Mutating a Three-Helix Contact Surface: Notes on a Designed Minibinder

The target is a tetratricopeptide repeat protein from Chromatiaceae; such repeats are helical and often serve as docking surfaces for other proteins. The binder is a minibinder of 69 residues. All structures and binding outcomes here were computed from predicted interfaces, and none has been measured.

Target sequence: MTSVSLERIGNTDQALGDWNQARTAFTESLEIRRRILQRVGETPEALRDLSISLNNVGKTDQALGDWNQARKAFTEGLEIARQLAAALPEHQDHKRLPDWFERRLAELAAAQEEDRA

Starting design: SDLERQYRRSGGYRPLSLPTLRAALRAIDVVEALGTPDAQRMLTEAVASGSDLRVEAAVAELERRVAAQ

Co-folded model of the target and the binder:
Amino acid sequence: MTSVSLERIGNTDQALGDWNQARTAFTESLEIRRRILQRVGETPEALRDLSISLNNVGKTDQALGDWNQARKAFTEGLEIARQLAAALPEHQDHKRLPDWFERRLAELAAAQEEDRA
Amino acid sequence: SDLERQYRRSGGYRPLSLPTLRAALRAIDVVEALGTPDAQRMLTEAVASGSDLRVEAAVAELERRVAAQ
């Protein structure tokens, strides 16, 4: 805790700048993947890749305090995760994917509540 | 990313890098210009592979085909 706290203080402005750069890259990646999905259709691979992009965008929005945007990203990710799990029920990664996004949404709600307190 | 690492560990899938995604996006126009099912399949399969190298090779081949028209 103490070493993490000192590191966070020393890195806060730089870390925030890094999160803005990360959001720019992840948002572009998400947009490109949506365009690819329109062309190649909703294959399991395209949906998997889209879910990974949505997770990245959601985490970046959360880190920047954009709670509503983060929630929207994780919620869309959960819908894709449920689609994959239903379509390929024996695939181990897809079986666990809805739980992944449910955990992200729960962590986001807790983080948002802590920020208000 | 944490979800990317989980997929890589379990099934070997990984998302493409951003530069490779930009190349794939550019190749959509090339596939449209070629207008063949084979060109579309080539791009679809390369993107699905999760390999930057395979996507780069597919894009280069598609660009070569359109230039030969």

The site lies on target helices and has three regions. Ala25 to Val40 offers Ile32 and Ile36 among the charged residues Glu28, Arg33, Arg35 and Arg39. Glu45 to Lys59 is mixed, with Ile52 beside Arg48, Asp49 and Asn55. Asp93 to Arg104 supplies Leu97, Trp100 and Phe101. The binder's helix 1 met the second and third regions, and its helix 2 ran along the first. Each variant below was built on the working design, meaning the best design so far, and replaced it only by ranking better.

1. Tyr7→Phe + Ser10→Glu + Pro15→Ala changed two helix 1 residues and one in the following loop. The variant was predicted to be strongly damaging, so the starting design remained the working design. Tyr7 had packed on the target's Arg48, Ile52 and Leu97 and hydrogen-bonded to His94; Ser10 had hydrogen-bonded to Asp93, and Pro15 had packed on Ile52. The variant was no longer placed with confidence. Glutamate near Asp93 may have been repelled, but the three mutations cannot be separated.

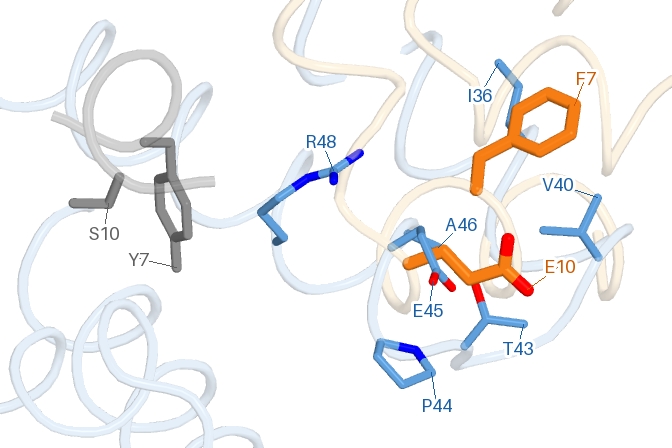
Binder mutations Tyr7→Phe and Ser10→Glu laid onto the earlier pose, with the old side chains gray, the new ones orange and target residues, including Arg48 and Glu45, blue. In every panel, a dashed line is a polar contact in that particular model; only those that persist from model to model count as bonds in the text.

2. Glu4→Val + Gly11→Ala + Arg22→Lys + Glu32→Arg ranked far worse and was set aside. In the working design, helix 2 residue Arg22 formed a salt bridge with the target's Glu28, while Glu4 and Glu32 sat at the edges of Ile52 and Arg39. Gly11 had no steady contact. No reliable pose remained. One likely contributor is Glu32→Arg, which put positive charge near the target's Arg39.

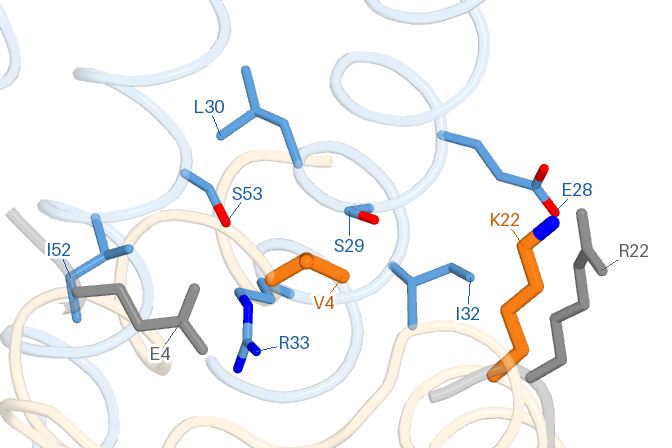
Binder mutations Glu4→Val and Arg22→Lys laid onto the earlier pose, near the target's Glu28, Ile32 and Ile52.

3. Asp2→Trp + Tyr13→His + Pro15→Glu + Val31→Asp gave a much poorer predicted binder, and the working design stood. Asp2, at the start of helix 1, had paired with the target's Lys59, hydrogen-bonded to Asn55 and packed on Trp100. Tyr13 had packed on Arg48 and Pro15 on Ile52; Val31 only grazed Arg39. The binding pose was lost. Tryptophan cannot replace aspartate's negative charge beside Lys59, which may be part of the reason.

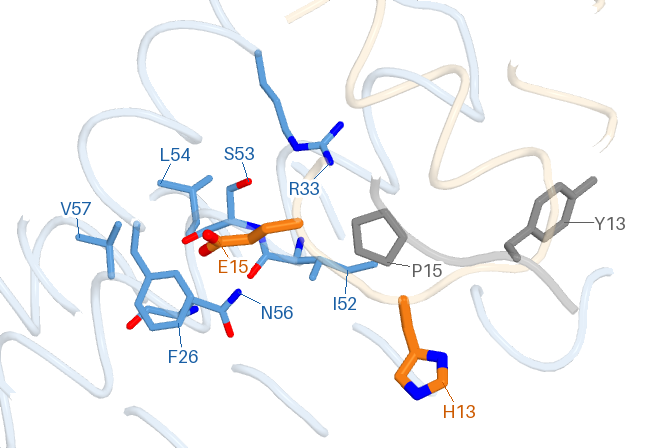
Binder mutations Tyr13→His and Pro15→Glu laid onto the earlier pose, near the target's Arg33, Ile52 and Asn56.

4. Leu3→Ala + Leu18→Ala + Thr44→Val was predicted to weaken binding greatly, so it was not kept. Leu3 had filled a pocket lined by the target's Ile52, Asn55, Leu97, Trp100 and Phe101. Leu18, early in helix 2, had packed on Ala25, Glu28 and Ser29, and Thr44 on Val40. The model could not settle on a pose. The two alanines probably removed too much buried surface.

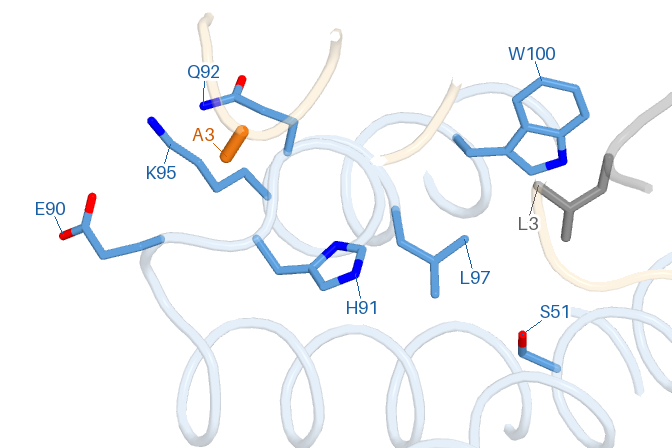
Binder mutation Leu3→Ala laid onto the earlier pose, near the target's Ser51, Leu97 and Trp100.

5. Asp2→Ala + Glu4→Arg + Leu18→Lys was another strongly damaging variant by prediction, leaving the working design in place. Asp2's salt bridge to the target's Lys59 had no counterpart in alanine, and Leu18 gave up a greasy side chain for a charged one. No trustworthy pose was produced. Loss of the acidic group at position 2 is a plausible factor, though not an isolated one.

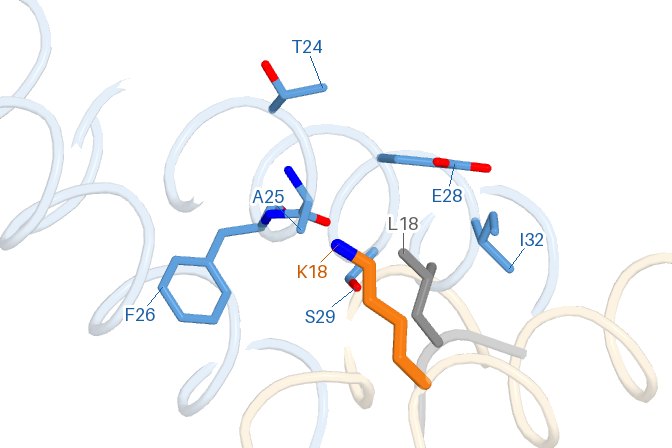
Binder mutation Leu18→Lys laid onto the earlier pose, near the target's Ala25, Glu28 and Ser29.

6. Leu21→Tyr + Glu32→Phe + Ala48→Lys ranked far worse and was dropped. Leu21, in the middle of the helix 2 contact, had packed on the target's Ser29, Ile32 and Arg33; Ala48 in helix 3 had packed on Glu45. The pose became uncertain. Lysine near Glu45 looks favorable in charge, so the trouble may lie with the bulkier tyrosine or the lost acid at position 32.

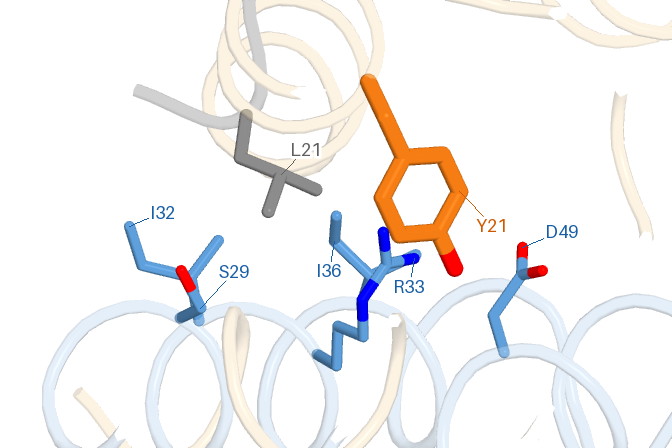
Binder mutation Leu21→Tyr laid onto the earlier pose, near the target's Ser29, Ile32 and Arg33.

7. Leu3→Met + Val31→Ser + Glu32→Lys + Gln40→Arg was a far poorer predicted binder, and the working design was unchanged. Gln40 in helix 3 had used its side chain to hydrogen-bond to the backbone of the target's Arg39. The prediction gave no dependable contacts for the variant. Two new positive charges near Arg39, at positions 32 and 40, probably caused repulsion.

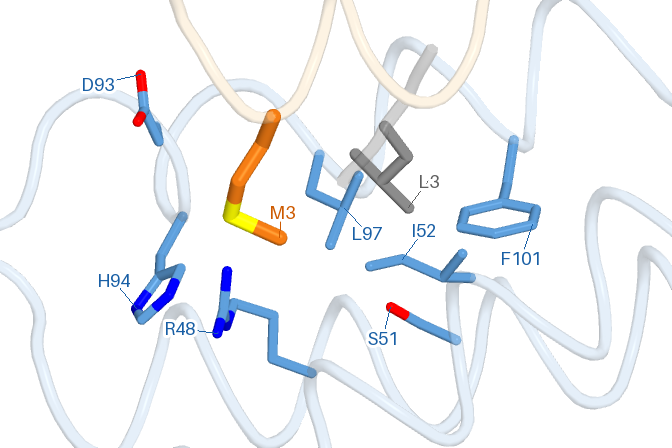
Binder mutation Leu3→Met, near the target's Ile52, Leu97 and Phe101.

8. Gln6→Phe + Tyr7→Phe + Val30→Leu was predicted to be advantageous, and all three mutations were carried forward. Phe6 packed on the target's Trp100, as Gln6 had, and also on Asp93. Phe7 kept Arg48, Ile52 and Leu97 but gave up the hydrogen bond to His94. Residue 30 had no steady contact before or after. Elsewhere, Asp2 gained a salt bridge to Arg104 and Ala24 packed on Ile36. An aromatic side chain against Trp100 probably helped, though the gain belongs to the group.

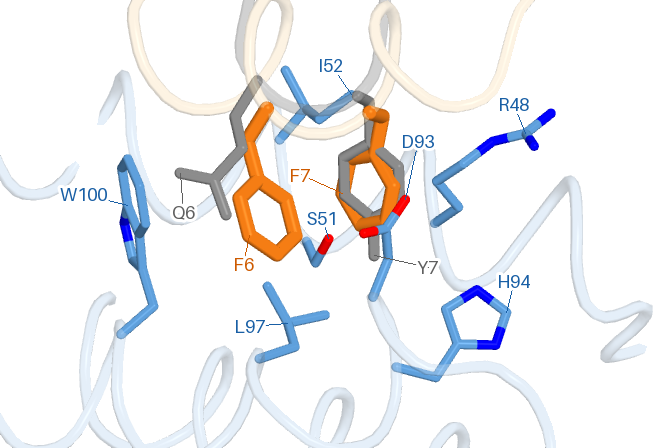
Binder mutations Gln6→Phe and Tyr7→Phe, near the target's Asp93, Leu97 and Trp100.

9. Asp2→Glu + Leu16→Phe + Leu25→Val + Gln40→Asn ranked far worse than the new working design, which was retained. Asp2 now bridged the target's Lys59 and Arg104, Leu16 hydrogen-bonded to Arg33 through its own backbone, and Leu25 packed on Ile32 and Arg35. No pose was predicted confidently. Since Asp2→Glu kept the charge, charge alone does not explain the result; shorter side chains at 25 and 40 may have reached less well.

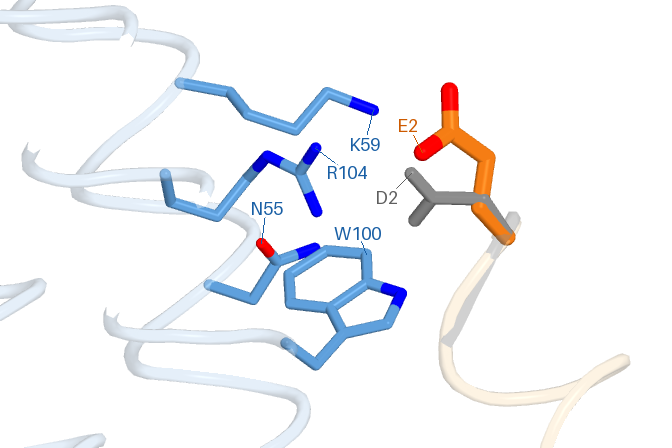
Binder mutation Asp2→Glu, near the target's Asn55, Lys59, Trp100 and Arg104.

10. Ser10→Glu + Leu25→Asn + Arg41→Gln + Asp52→Leu was predicted to strengthen binding and became the working design. Asn25 still packed on the target's Ile32 and added hydrogen bonds to Arg35 through both side chain and backbone. Glu10 packed on Asp93 in place of Ser10's hydrogen bond, while residues 41 and 52 had no steady contact. Asp29 gained a salt bridge to Arg35, although Tyr13, Leu18 and Gln40 each lost a packing contact. A polar side chain beside Arg35 plausibly helped, but no single mutation was isolated.

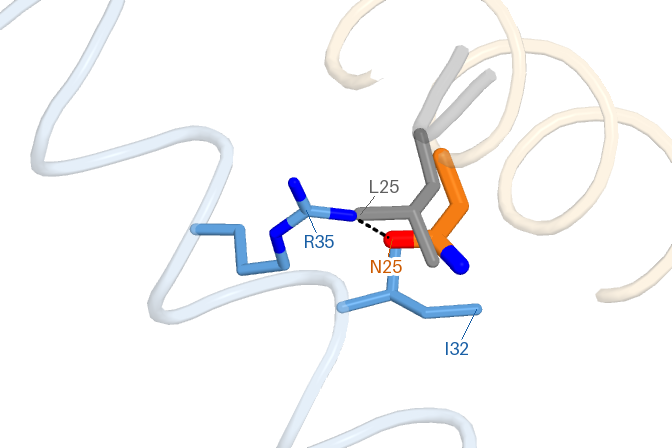
Binder mutation Leu25→Asn, near the target's Ile32 and Arg35.

11. Leu3→Phe + Phe6→Tyr + Leu43→Trp was predicted to be strongly damaging and was not adopted. Phe3 kept every target contact of Leu3, Tyr6 gained a hydrogen bond to Arg103 but left Asp93, and Trp43 packed more widely, on Ile36, Arg39 and Val40. Yet Asp2 lost its links to Asn55, Lys59 and Arg104. The added bulk may have displaced that acidic anchor.

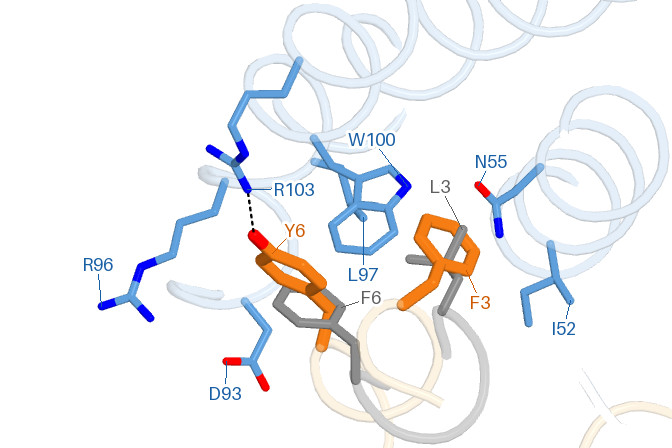
Binder mutations Leu3→Phe and Phe6→Tyr, near the target's Asn55, Trp100 and Arg103.

12. Asp2→Ser + Leu16→Asp + Asn25→Met yielded a much poorer predicted binder, so the working design stayed. Its pose shifted. Ser2 merely brushed the target's Asp93 and Arg96, Asp16 made no steady contact, and Met25 packed on Ile32 and Arg35 without hydrogen bonds. Leu3 also lost Ile52, Asn55 and Phe101. Without a charge, serine could not replace Asp2's salt bridges, a likely part of the cause.

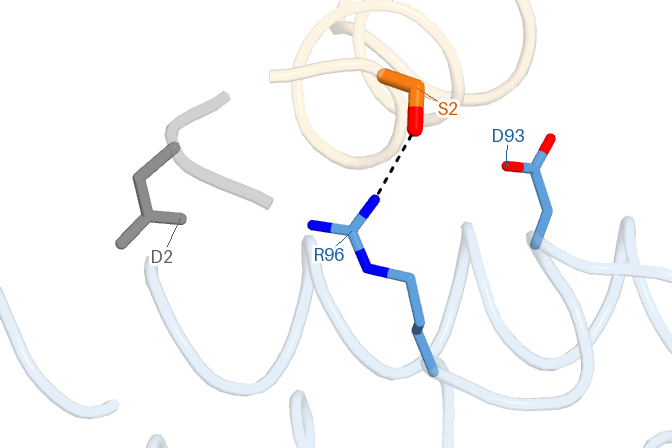
Binder mutation Asp2→Ser, with the old binder laid onto the new pose, near the target's Asp93 and Arg96.

13. Phe6→Tyr + Phe7→Leu + Leu16→Tyr + Leu21→Ile ranked far worse and went no further. Tyr6 exchanged the target's Asp93 for Arg96 while holding Trp100. Leu7 kept only Ile52, losing Arg48 and Leu97. Tyr16's backbone hydrogen bond moved from Arg33 to Asp49, and Ile21 traded Ser29 for Ile36. The smaller side chain at position 7 covered less surface, but that probably accounts for only part of so large a drop.

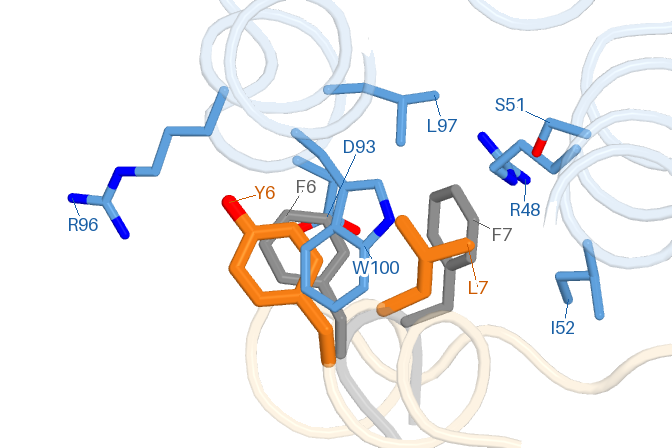
Binder mutations Phe6→Tyr and Phe7→Leu, near the target's Arg48, Ile52, Arg96 and Trp100.

14. Phe6→Gln + Phe7→Leu + Asn25→Ala + Ala27→Leu was predicted to be tolerated, ranking about level, and the working design was kept. Gln6 held the target's Trp100, Leu7 held Ile52 and Ala25 held Ile32, each with fewer contacts than before. Residue 27 touched nothing steadily. Salt bridges from Asp2 to Arg104 and from Glu32 to Arg35 and Arg39 also disappeared. The contacts do not explain why these losses cost so little.

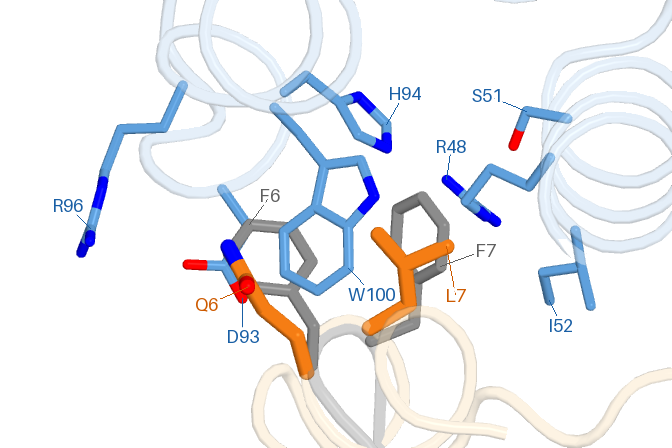
Binder mutations Phe6→Gln and Phe7→Leu, near the target's Arg48, Ile52 and Trp100.

15. Phe7→Tyr + Asn25→Ala + Ala27→Met + Ala57→Glu made no real difference to predicted binding, so nothing was carried forward. Tyr7 kept the target's Arg48, Ile52 and Leu97 and added a hydrogen bond to Ser51. Ala25 lost the bonds to Arg35, and residues 27 and 57 were away from the interface. Asp2 kept Lys59 but lost Asn55 and Arg104. Tyrosine resembles phenylalanine in size and aromaticity, which may be why the swap was accepted.

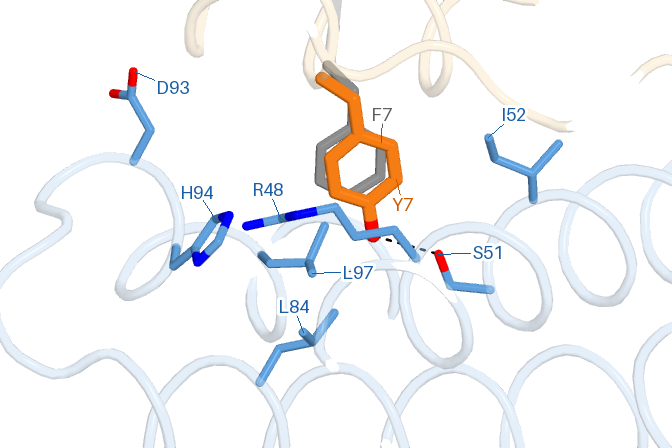
Binder mutation Phe7→Tyr, near the target's Arg48, Ser51, Ile52 and Leu97.

16. Phe7→Glu + Tyr13→Leu + Ile28→Phe was predicted to weaken binding severely, and it was rejected. Glu7 gained a salt bridge to the target's Arg48 but lost Leu97. Leu13 lost all of Tyr13's contacts: packing on Arg48 and Ile52, and hydrogen bonds to Asp49. Phe28 kept the contacts of Ile28. Asp2 again lost Asn55, Lys59 and Arg104. Leucine has no polar group to bond with Asp49, a probable contributor.

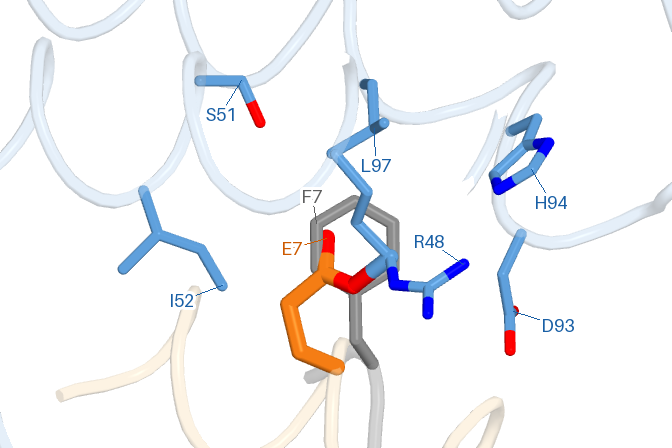
Binder mutation Phe7→Glu, near the target's Arg48, Ile52 and Leu97.

17. Leu3→Met + Leu16→Trp + Asp29→Tyr + Glu32→Trp was a far poorer predicted binder, leaving the working design intact. Asp29 and Glu32 had both formed salt bridges on the target's arginine-rich helix, to Arg35 and, for Glu32, Arg39 as well. The variant had no confident placement. Replacing two acids with uncharged aromatics probably forfeited that attraction.

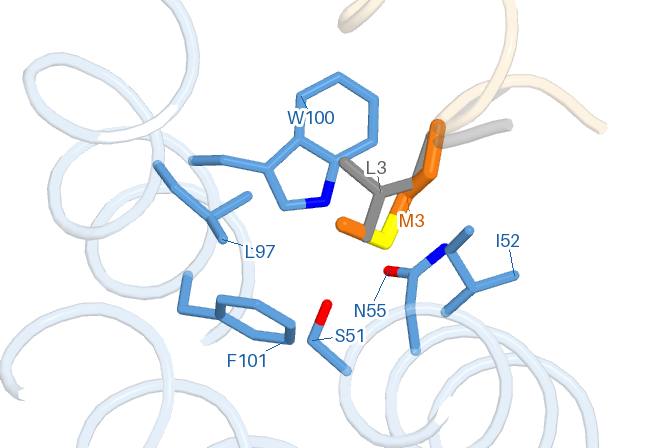
Binder mutation Leu3→Met, near the target's Ile52, Leu97, Trp100 and Phe101.

18. Leu3→Phe + Leu16→Ile + Arg22→Leu + Glu32→Arg ranked far worse and was discarded. Phe3 retained Leu3's contacts, but Ile16 lost its backbone hydrogen bond to the target's Arg33 and Leu22 lost the salt bridge to Glu28. Arg32 now sat close to Arg35 and Arg39, and Asp2 lost its polar links. Repulsion between like charges at position 32 is a reasonable partial explanation.

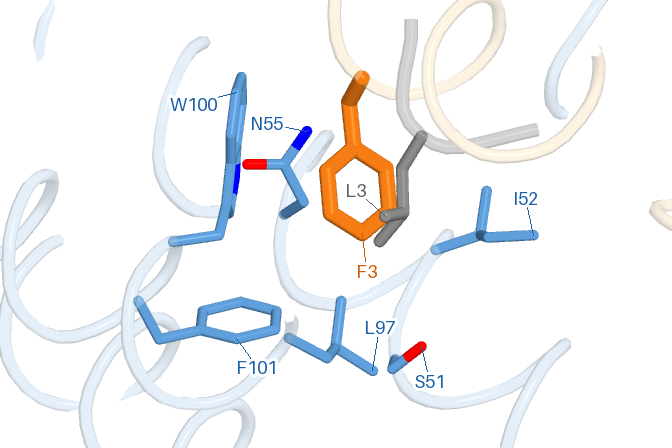
Binder mutation Leu3→Phe, near the target's Ile52, Asn55, Leu97 and Trp100.

19. Leu3→Met + Arg22→Met + Asn25→Pro + Ile28→Tyr was predicted to be strongly damaging, so the working design survived unchanged. Arg22 had paired with the target's Glu28, Asn25 had bonded to Arg35, and Ile28 had packed on Arg35, Ile36 and Arg39. No confident pose emerged. Proline commonly disrupts helices, and position 25 lies within helix 2, so it is a likely contributor.

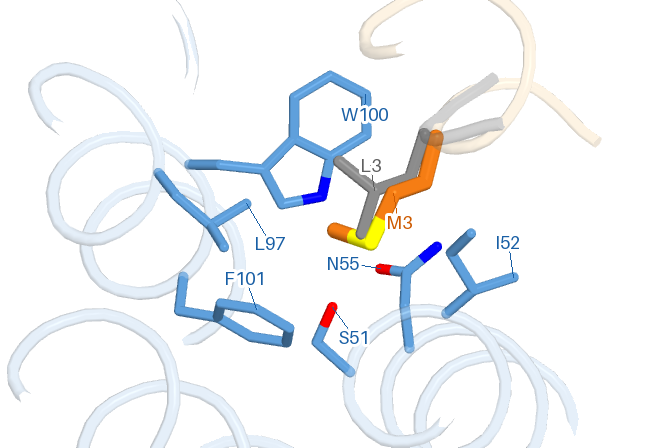
Binder mutation Leu3→Met, near the target's Ser51, Leu97, Trp100 and Phe101.

The best design overall was the variant from paragraph 10, which also carries the mutations from paragraph 8. It ranked far better than the starting design, with a confidently predicted interface.

Final design: SDLERFFRREGGYRPLSLPTLRAANRAIDLVEALGTPDAQQMLTEAVASGSLLRVEAAVAELERRVAAQ

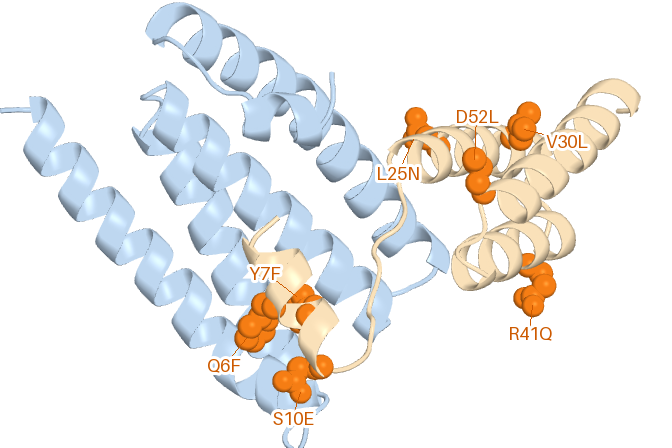
The whole final complex, with the target pale blue, the binder pale orange and the side chains that differ from the start shown as orange spheres.

What does this target want from a binder? At the start of helix 1, the predictions favor aspartate at position 2, facing Lys59, and leucine at position 3, in the pocket around Ile52, Leu97 and Trp100. Every replacement tried at either position ranked far worse, though always in company; phenylalanine at 3 did so even with its contacts intact. Positions 6 and 7 are more forgiving. Phenylalanine at both belongs to the best design, but glutamine at 6 and leucine or tyrosine at 7 also appeared in variants that held level.

Along helix 2, the predictions favor leucine at 18 and 21, arginine at 22 facing Glu28, and acids at 29 and 32 facing Arg35 and Arg39. Asparagine at 25 suits Arg35, yet alanine was tolerated there. In the loop, Tyr13, Pro15 and Leu16 are best left alone, since no variant changing them held its rank.

The clearest things to avoid are positive charge near Arg35 and Arg39, loss of the acid at position 2, and proline within helix 2. Because mutations were always tested in groups, these are preferences of the predictions, and single mutations would be needed to separate them. Tyr7→Phe and Ser10→Glu show why: both appeared in the failed first variant, yet both are in the final design.